# Substitutions in a minibinder against a DUF2442 domain-containing protein

Target, a DUF2442 domain-containing protein: MSETLRSLTAVRHLDGHRLALTWGPGEEATVDFAPIVKIPPFRPLADTAVFAEVEVGDWGHSLVWPGEIEIGADSLWLDSLTAWGRDDTRAFLEWRLRNGLSLNGAAEALGLSRRTIAYYSGGRTVPRSILLACKGWDALKAA

Starting binder: MEELLRRFEERLEAIERVLDIDISEEDYRILLEIYREIRRLYRMVEQGRSFEGSYPIYRLRLDDLVDIYDDIYLKYRDRFE

Computed backbone of the complex, before any changes:
């Protein structure tokens, strides 16, 4: 349960469109939302006074703003990984995403335990051999 | 999109049934948390409040939550058969 339901515990507005996101274990990521406020559903957030009114949503599963604007923790986890330079974890998650591979599906695909898939998805270092296996799986699927 | 909404609805109903029986406190907390997240995802899809390209992320999240639900359901499956 723990790694697949990572949740936010706090949010703090920095400057402009930057937020500091605190995750359950205490990890903090600084994320710049400037690209997202240009997208039509999020354009009201371009006003930094509105943007600053952000709160952590119920159970830490999202960030919420006035006007029913919401961004889910799954997307924010990917942004946090980018901010932390965790290219290995992002590559693994993107492999799962493009192939529609749930925890169990990815475990079966790679011959690993579901716990291991959850650990890789949750930020544990993803060995080069595993990333190569993901590429190999893609190649065999395409054949 | 209608298939995704139906999938959300079916999973919410399935979880509700397990939440209504006598299960451990730990299992109850886990199911309640995933139920709330599935409900949140359902609202995002139903109301069109998600940004472009989000549906594959929501589908993968749902499938991960269902995998967790399945582990708990199996502990109590005799209560439903």
């Amino acid at each position: 349960m723990s790694e697949t339901l990572r949740s936010l515990t706090a949010v703090r507005h920095l400057d402009g469109h930057r937020l500091a996101l605190t995750w359950g274990p205490g990890e903090e990521a600084t994320v710049d939302f400037a690209p997202i406020v240009k997208i039509p559903p999020f354009r009201p957030l371009a006003d930094t006074a509105v943007f600053a009114e952000v709160e952590v949503g119920d159970w830490g599963h999202s960030l919420v703003w006035p006007g029913e604007i919401e961004i889910g923790a799954d997307s924010l986890w990917l942004d946090s990984l980018t901010a932390w330079g965790r290219d290995d974890t992002r590559a693994f998650l993107e492999w799962r995403l493009r192939n529609g591979l749930s925890l169990n599906g990815a475990a079966e695909a790679l011959g690993l335990s579901r716990r291991t898939i959850a650990y890789y998805s949750g930020g544990r270092t993803v060995p080069r051999s595993i990333l190569l296996a993901c590429k190999g799986w893609d190649a065999l699927k395409a054949a | 999109m209608e298939e995704l909404l139906r999938r959300f609805e079916e999973r919410l109903e399935a979880i509700e049934r397990v939440l209504d029986i006598d299960i451990s406190e730990e299992d109850y907390r886990i199911l309640l948390e995933i139920y709330r997240e599935i409900r949140r995802l359902y609202r995002m899809v139903e109301q069109g409040r998600s940004f472009e390209g989000s549906y594959p992320i929501y589908r993968l999240r749902l499938d991960d939550l269902v995998d967790i639900y399945d582990d708990i359901y199996l502990k109590y499956r005799d209560r439903f058969e």

All structures and outcomes here are computed predictions, so real binding may differ.

## 1. E37L and D67V

With E37L and D67V, the binder ranked far lower than its parent, the starting design. Binder E37 had hydrogen-bonded to target H61, and binder D67 to target S102, N104 and the backbone of L103 and N104. Leucine and valine side chains cannot form such bonds, which may explain why no reliable binding mode emerged.

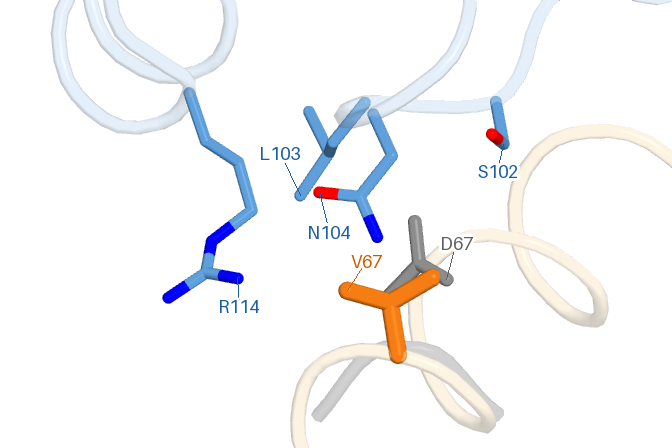
D67V beside target S102, L103, N104 and R114, with the old side chain gray, the new one orange and target residues blue. Each close-up shows one of several predicted models, with close polar atoms joined by dashes; the discussion ignores those that don't recur across predictions.

## 2. E33D, E37Q and D64Y

Combining E33D, E37Q and D64Y was predicted to be severely damaging. In the parent, E33 and E37 hydrogen-bonded to target H61, while D64 formed a salt bridge with target R96. The candidate's placement was uncertain, but a bulky, neutral tyrosine would plausibly be a poor replacement in that ion pair.

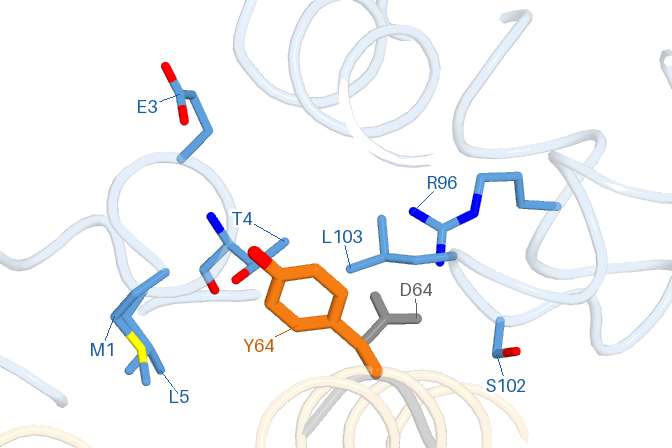
D64Y overlaid on the parent's pose, near target R96, S102 and L103.

## 3. R49N and R61T

The predicted effect of R49N with R61T was strongly negative. Binder R49 had hydrogen-bonded to the backbone of target E68, and binder R61 had paired with target D74. Both replacements were shorter and uncharged, perhaps a poor match for these acidic neighbors, and no convincing complex was obtained.

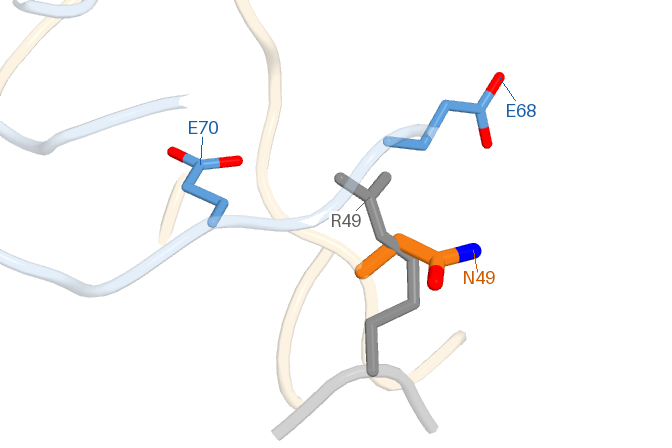
R49N superimposed on the parent's pose, with target E68 and E70.

## 4. I34L, R49H and D67Y

Predicted binding was much weaker with I34L, R49H and D67Y. The parent's I34 only grazed target L5, whereas its R49 bonded to target E68 and its D67 to the target's S102–N104 loop. Tyrosine probably could not mimic a compact carboxylate there, although the new geometry was too uncertain to tell.

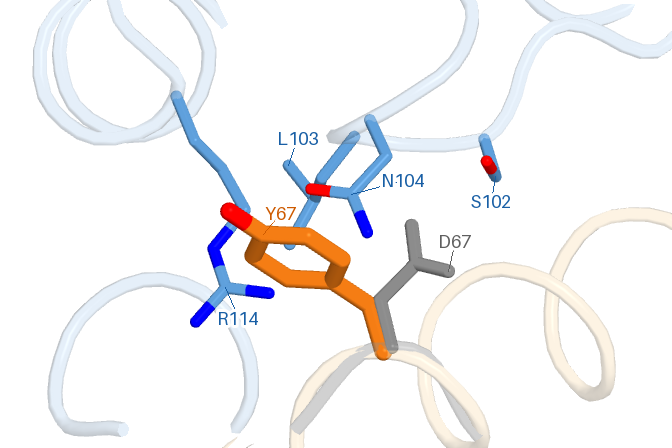
D67Y laid over the parent's pose, beside target S102, L103, N104 and R114.

## 5. I30W, I34V and I68W

The candidate carrying I30W, I34V and I68W ranked far lower. Binder I30 and I68 had both rested against target M1. W68 now lay against target T4, L103 and R114, while W30 and V34 found no lasting partner. The salt bridge from binder R40 to target E70 also disappeared, so the added bulk may have disturbed the fit elsewhere.

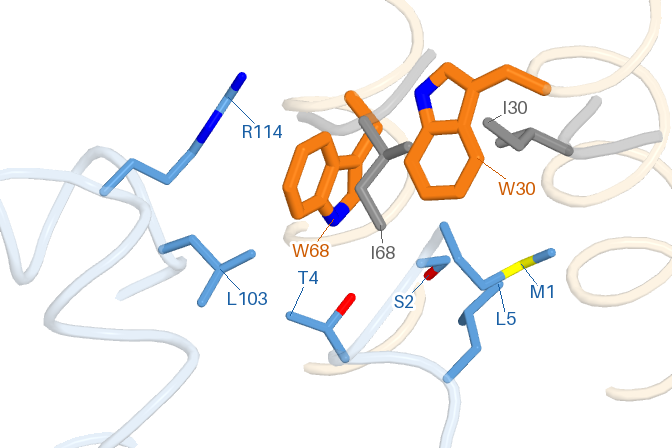
I68W and I30W with target M1, T4, L5, L103 and R114.

## 6. E37Y, D64E and D67E

Together, E37Y, D64E and D67E were predicted to be highly damaging. The binder could no longer be placed reliably. Glutamate preserved the charge of both aspartates, but its extra methylene might have spoiled their fit to target R96 and the S102–N104 loop. Replacing binder E37, the partner of target H61, could equally have contributed.

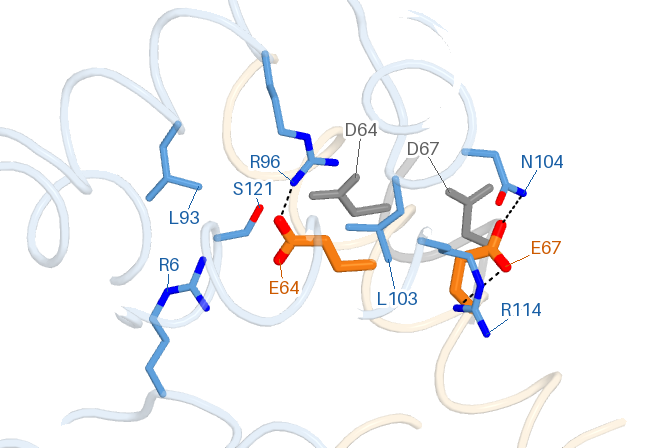
D67E and D64E among target R96, L103, N104 and R114.

## 7. R36K, R40H and L60Y

R36K, R40H and L60Y had a large negative predicted effect. In the parent, R36 lay against target W59, R40 paired with target E70, and L60 nestled among target R96, L97 and L101. No dependable arrangement emerged, possibly because the mostly neutral histidine weakened the ion pair or tyrosine crowded the leucine's site.

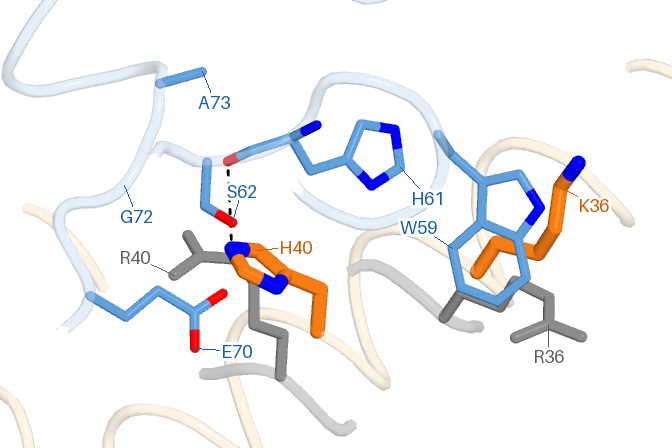
R40H and R36K near target W59, H61, S62 and E70.

## 8. I34L, E37Q and L60S

With I34L, E37Q and L60S, predicted binding was far weaker. Serine is small and polar, and probably could not cover target L97 and L101 as binder L60 had. The model left the complex unresolved, however, and the two milder-looking substitutions could not be cleared of blame.

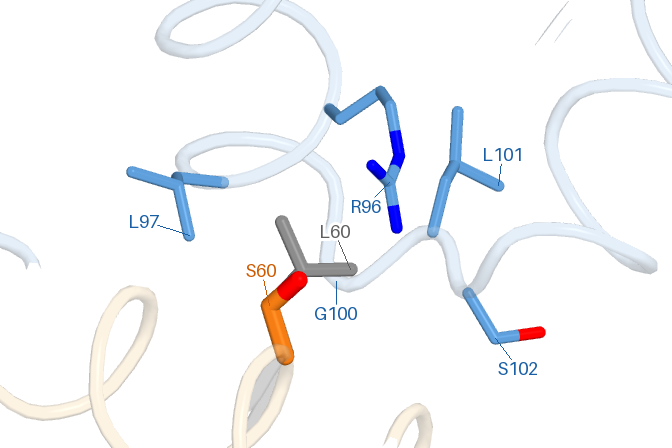
L60S facing target R96, L97, G100 and L101.

## 9. E33D, R49L and F51Y

E33D, R49L and F51Y were predicted to be tolerated, ranking about level with the parent. Binder D33 lost the hydrogen bond to target H61, and binder L49 the one to target E68. Binder Y51 still touched target I39, but not I36 or F42 as the phenylalanine had. The lost contacts therefore seemed dispensable. The starting design remained the parent.

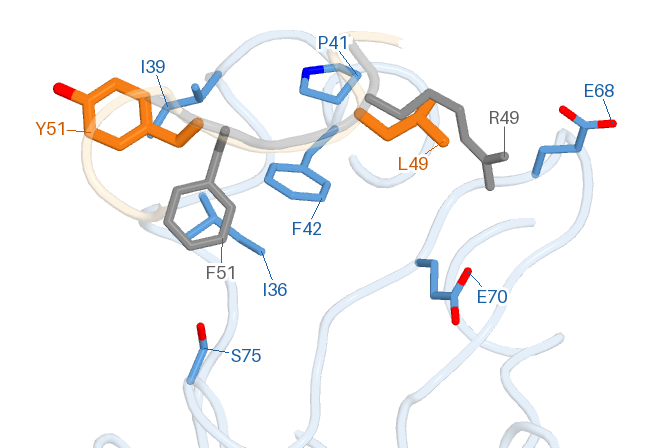
R49L and F51Y with target I36, I39, F42 and E68.

## 10. E37T, I57Q and D71N

The E37T, I57Q and D71N candidate ranked much lower. These substitutions shortened the partner of target H61, put a polar amide where isoleucine had met target L97, and neutralized the partner of target R114. Any of them could have mattered, and there was no trustworthy pose to distinguish them.

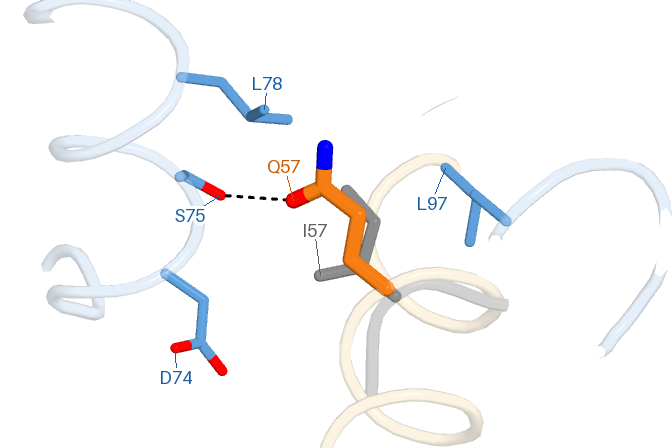
I57Q beside target D74, S75, L78 and L97.

## 11. R40K, L60F and L65D

R40K, L60F and L65D were predicted to be very damaging as a set. The first two preserved charge and hydrophobicity, respectively, but changed shape. L65D placed a charge where the binder had touched the nonpolar target L5, a plausible penalty, though the candidate's position on the target was unclear.

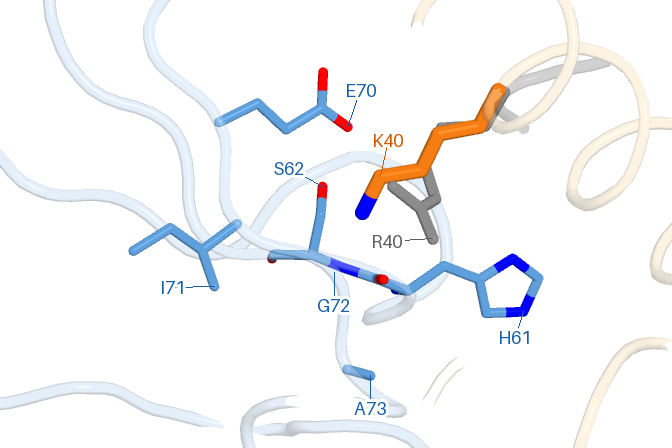
R40K overlaid on the parent's pose, near target H61, S62 and E70.

## 12. S54M and P56A

S54M with P56A was predicted to be advantageous, and this candidate became the parent. In the binder's third helix, S54 had made no consistent contact, whereas M54 reached target F42 and I71. A flexible, nonpolar methionine suits such a patch and was the likelier contributor, since A56, like the proline, only brushed target L97. Removing proline might also have steadied the helix, and neither substitution was tested alone.

Elsewhere, binder Y58 gained a hydrogen bond to the backbone of target G72, and binder M44 and I57 gained contacts with target G72 and S75, respectively. Binder E33 let go of target L5, W59 and H61.

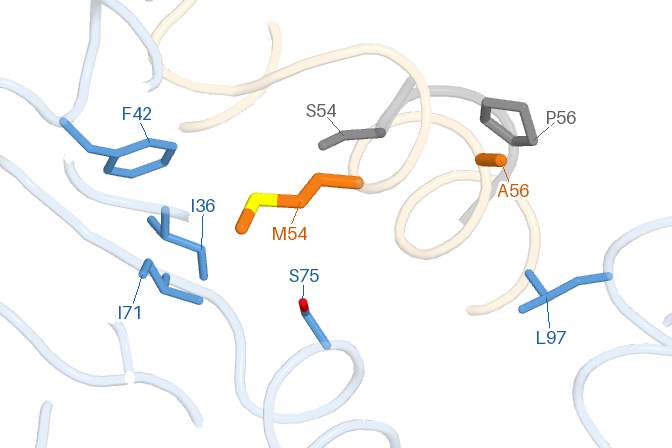
S54M and P56A with target I36, F42, I71 and L97.

## 13. I30M and R61T

Against the new parent, I30M with R61T ranked far lower. Binder I30 had scarcely reached target M1, but binder R61 had hydrogen-bonded to target T4 and paired with target D74. As in candidate 3, which shared R61T, no clear binding mode emerged, suggesting that the arginine mattered.

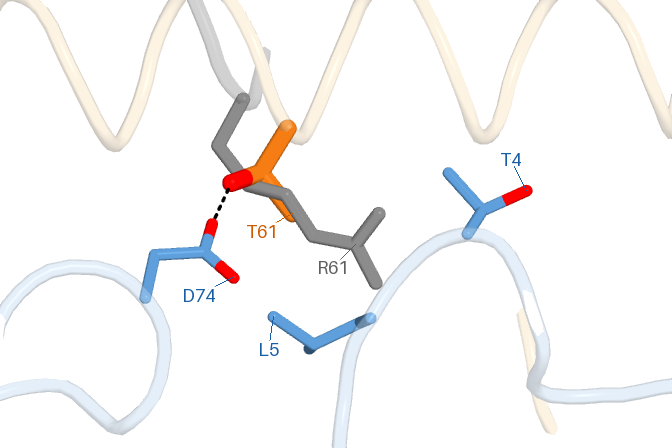
R61T beside target T4, L5 and D74.

## 14. E33V and R61I

Predicted binding became much weaker with E33V and R61I. Binder V33 retained the contact with target M1. Binder I61 still touched target D74 but offered no salt bridge, and the hydrogen bonds to target T4 were gone. The binder also shifted, separating its E37 from target H61 and its M54 from target F42. Packing alone apparently could not replace the arginine's polar interactions.

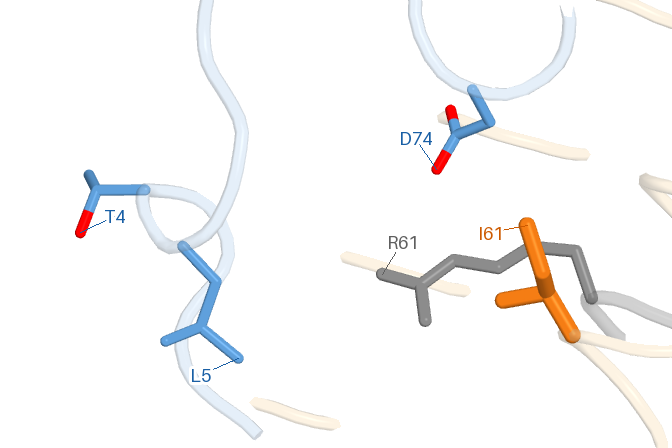
R61I with target T4, L5 and D74.

## 15. Q47R, G53Y and Y55V

The predicted effect of Q47R, G53Y and Y55V was positive, and all three were carried forward. In the binder's second helix, Q47 had only skimmed target E68, whereas the longer, positive R47 formed a salt bridge with it and hydrogen-bonded to its backbone. Binder Y53 added a hydrogen bond to target E94, where glycine had offered no side chain, and binder M44 gained contact with target I71.

Binder position 55 had no regular target partner before or after. The new polar contacts were thus a plausible source of the gain, though their shares could not be separated.

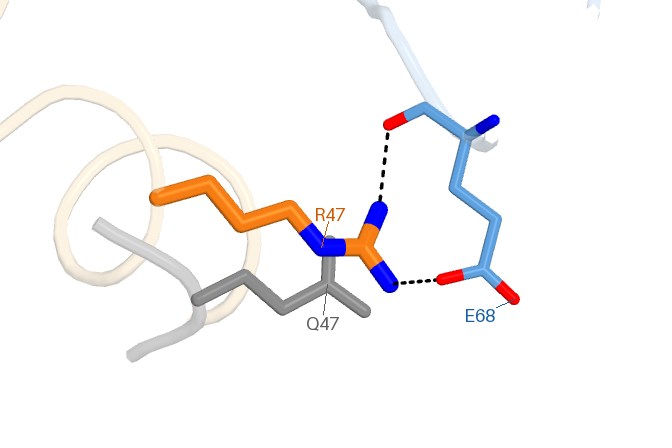
Q47R next to target E68.

## 16. E37I, M44A and R49N

Adding E37I, M44A and R49N to this parent was predicted to be strongly damaging. Binder I37 touched target H61 without the hydrogen bond, and binder A44 fell short of target E70, I71 and G72, which methionine had covered. Binder R43 lost its salt bridge to target E70, and binder R47 its hydrogen bond and packing with target E68. Binder R49 had already disengaged, making the other two substitutions likelier causes.

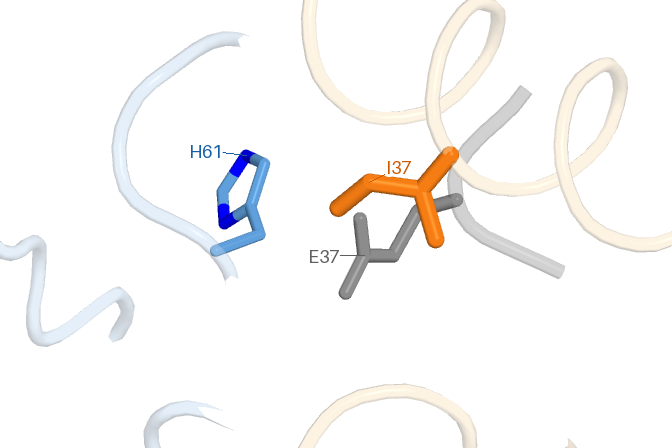
E37I next to target H61.

## 17. R40M, R49N and Y58H

R40M, R49N and Y58H left predicted binding essentially unchanged, and the parent was kept. Binder M40 gave up the salt bridge to target E70 but lay against target H61, S62 and G72. Binder N49 took over the backbone bond to target E68 from binder R47, while binder H58 bonded to target D74 instead of G72. These gains may have offset the losses, which included the hydrogen bond from binder E37 to target H61.

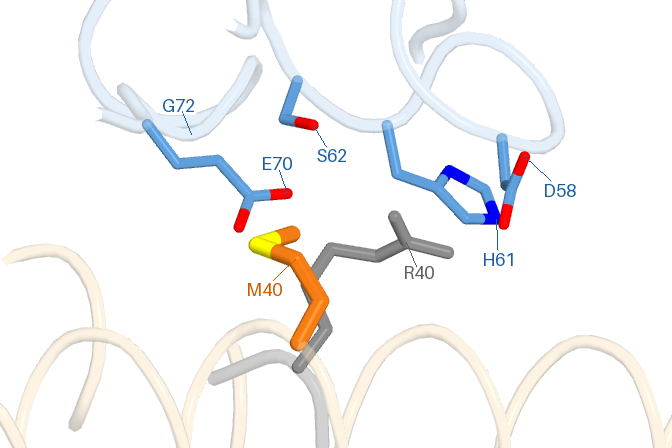
R40M among target H61, S62, E70 and G72.

## What the predictions favor

The best design was candidate 15, which differed from the start by Q47R, G53Y, S54M, Y55V and P56A.

Final binder: MEELLRRFEERLEAIERVLDIDISEEDYRILLEIYREIRRLYRMVERGRSFEYMVAIYRLRLDDLVDIYDDIYLKYRDRFE

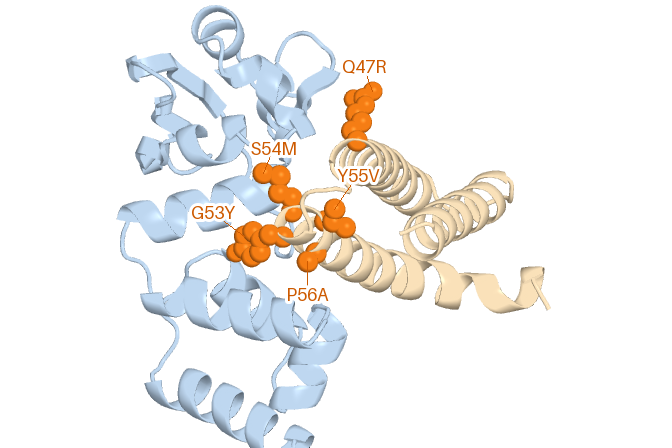
The final complex, with the target pale blue, the binder pale orange and side chains that differ from the start as orange spheres.

The predictions favored nonpolar packing flanked by matched charges, along the binder's second and third helices. Binder M54 covered target I36, F42 and I71, binder M44 lay along target E70–G72, and the binder's aliphatic I57 and L60 met the surface around target L97.

Around them, the favored binder had arginines at 43, 47 and 61 facing target E70, E68 and D74, and aspartates at 64, 67 and 71 facing target R96, the S102–N104 loop and R114. Its E37 and Y53 supplied hydrogen bonds to target H61 and E94.

Binder positions 33, 40, 49, 51 and 58 accepted some substitutions. The predictions argued against replacing binder E37, L60, R61, D64 or D67, trimming M44, or placing tryptophans at 30 and 68. Because substitutions always came in groups, each of these preferences remains an inference.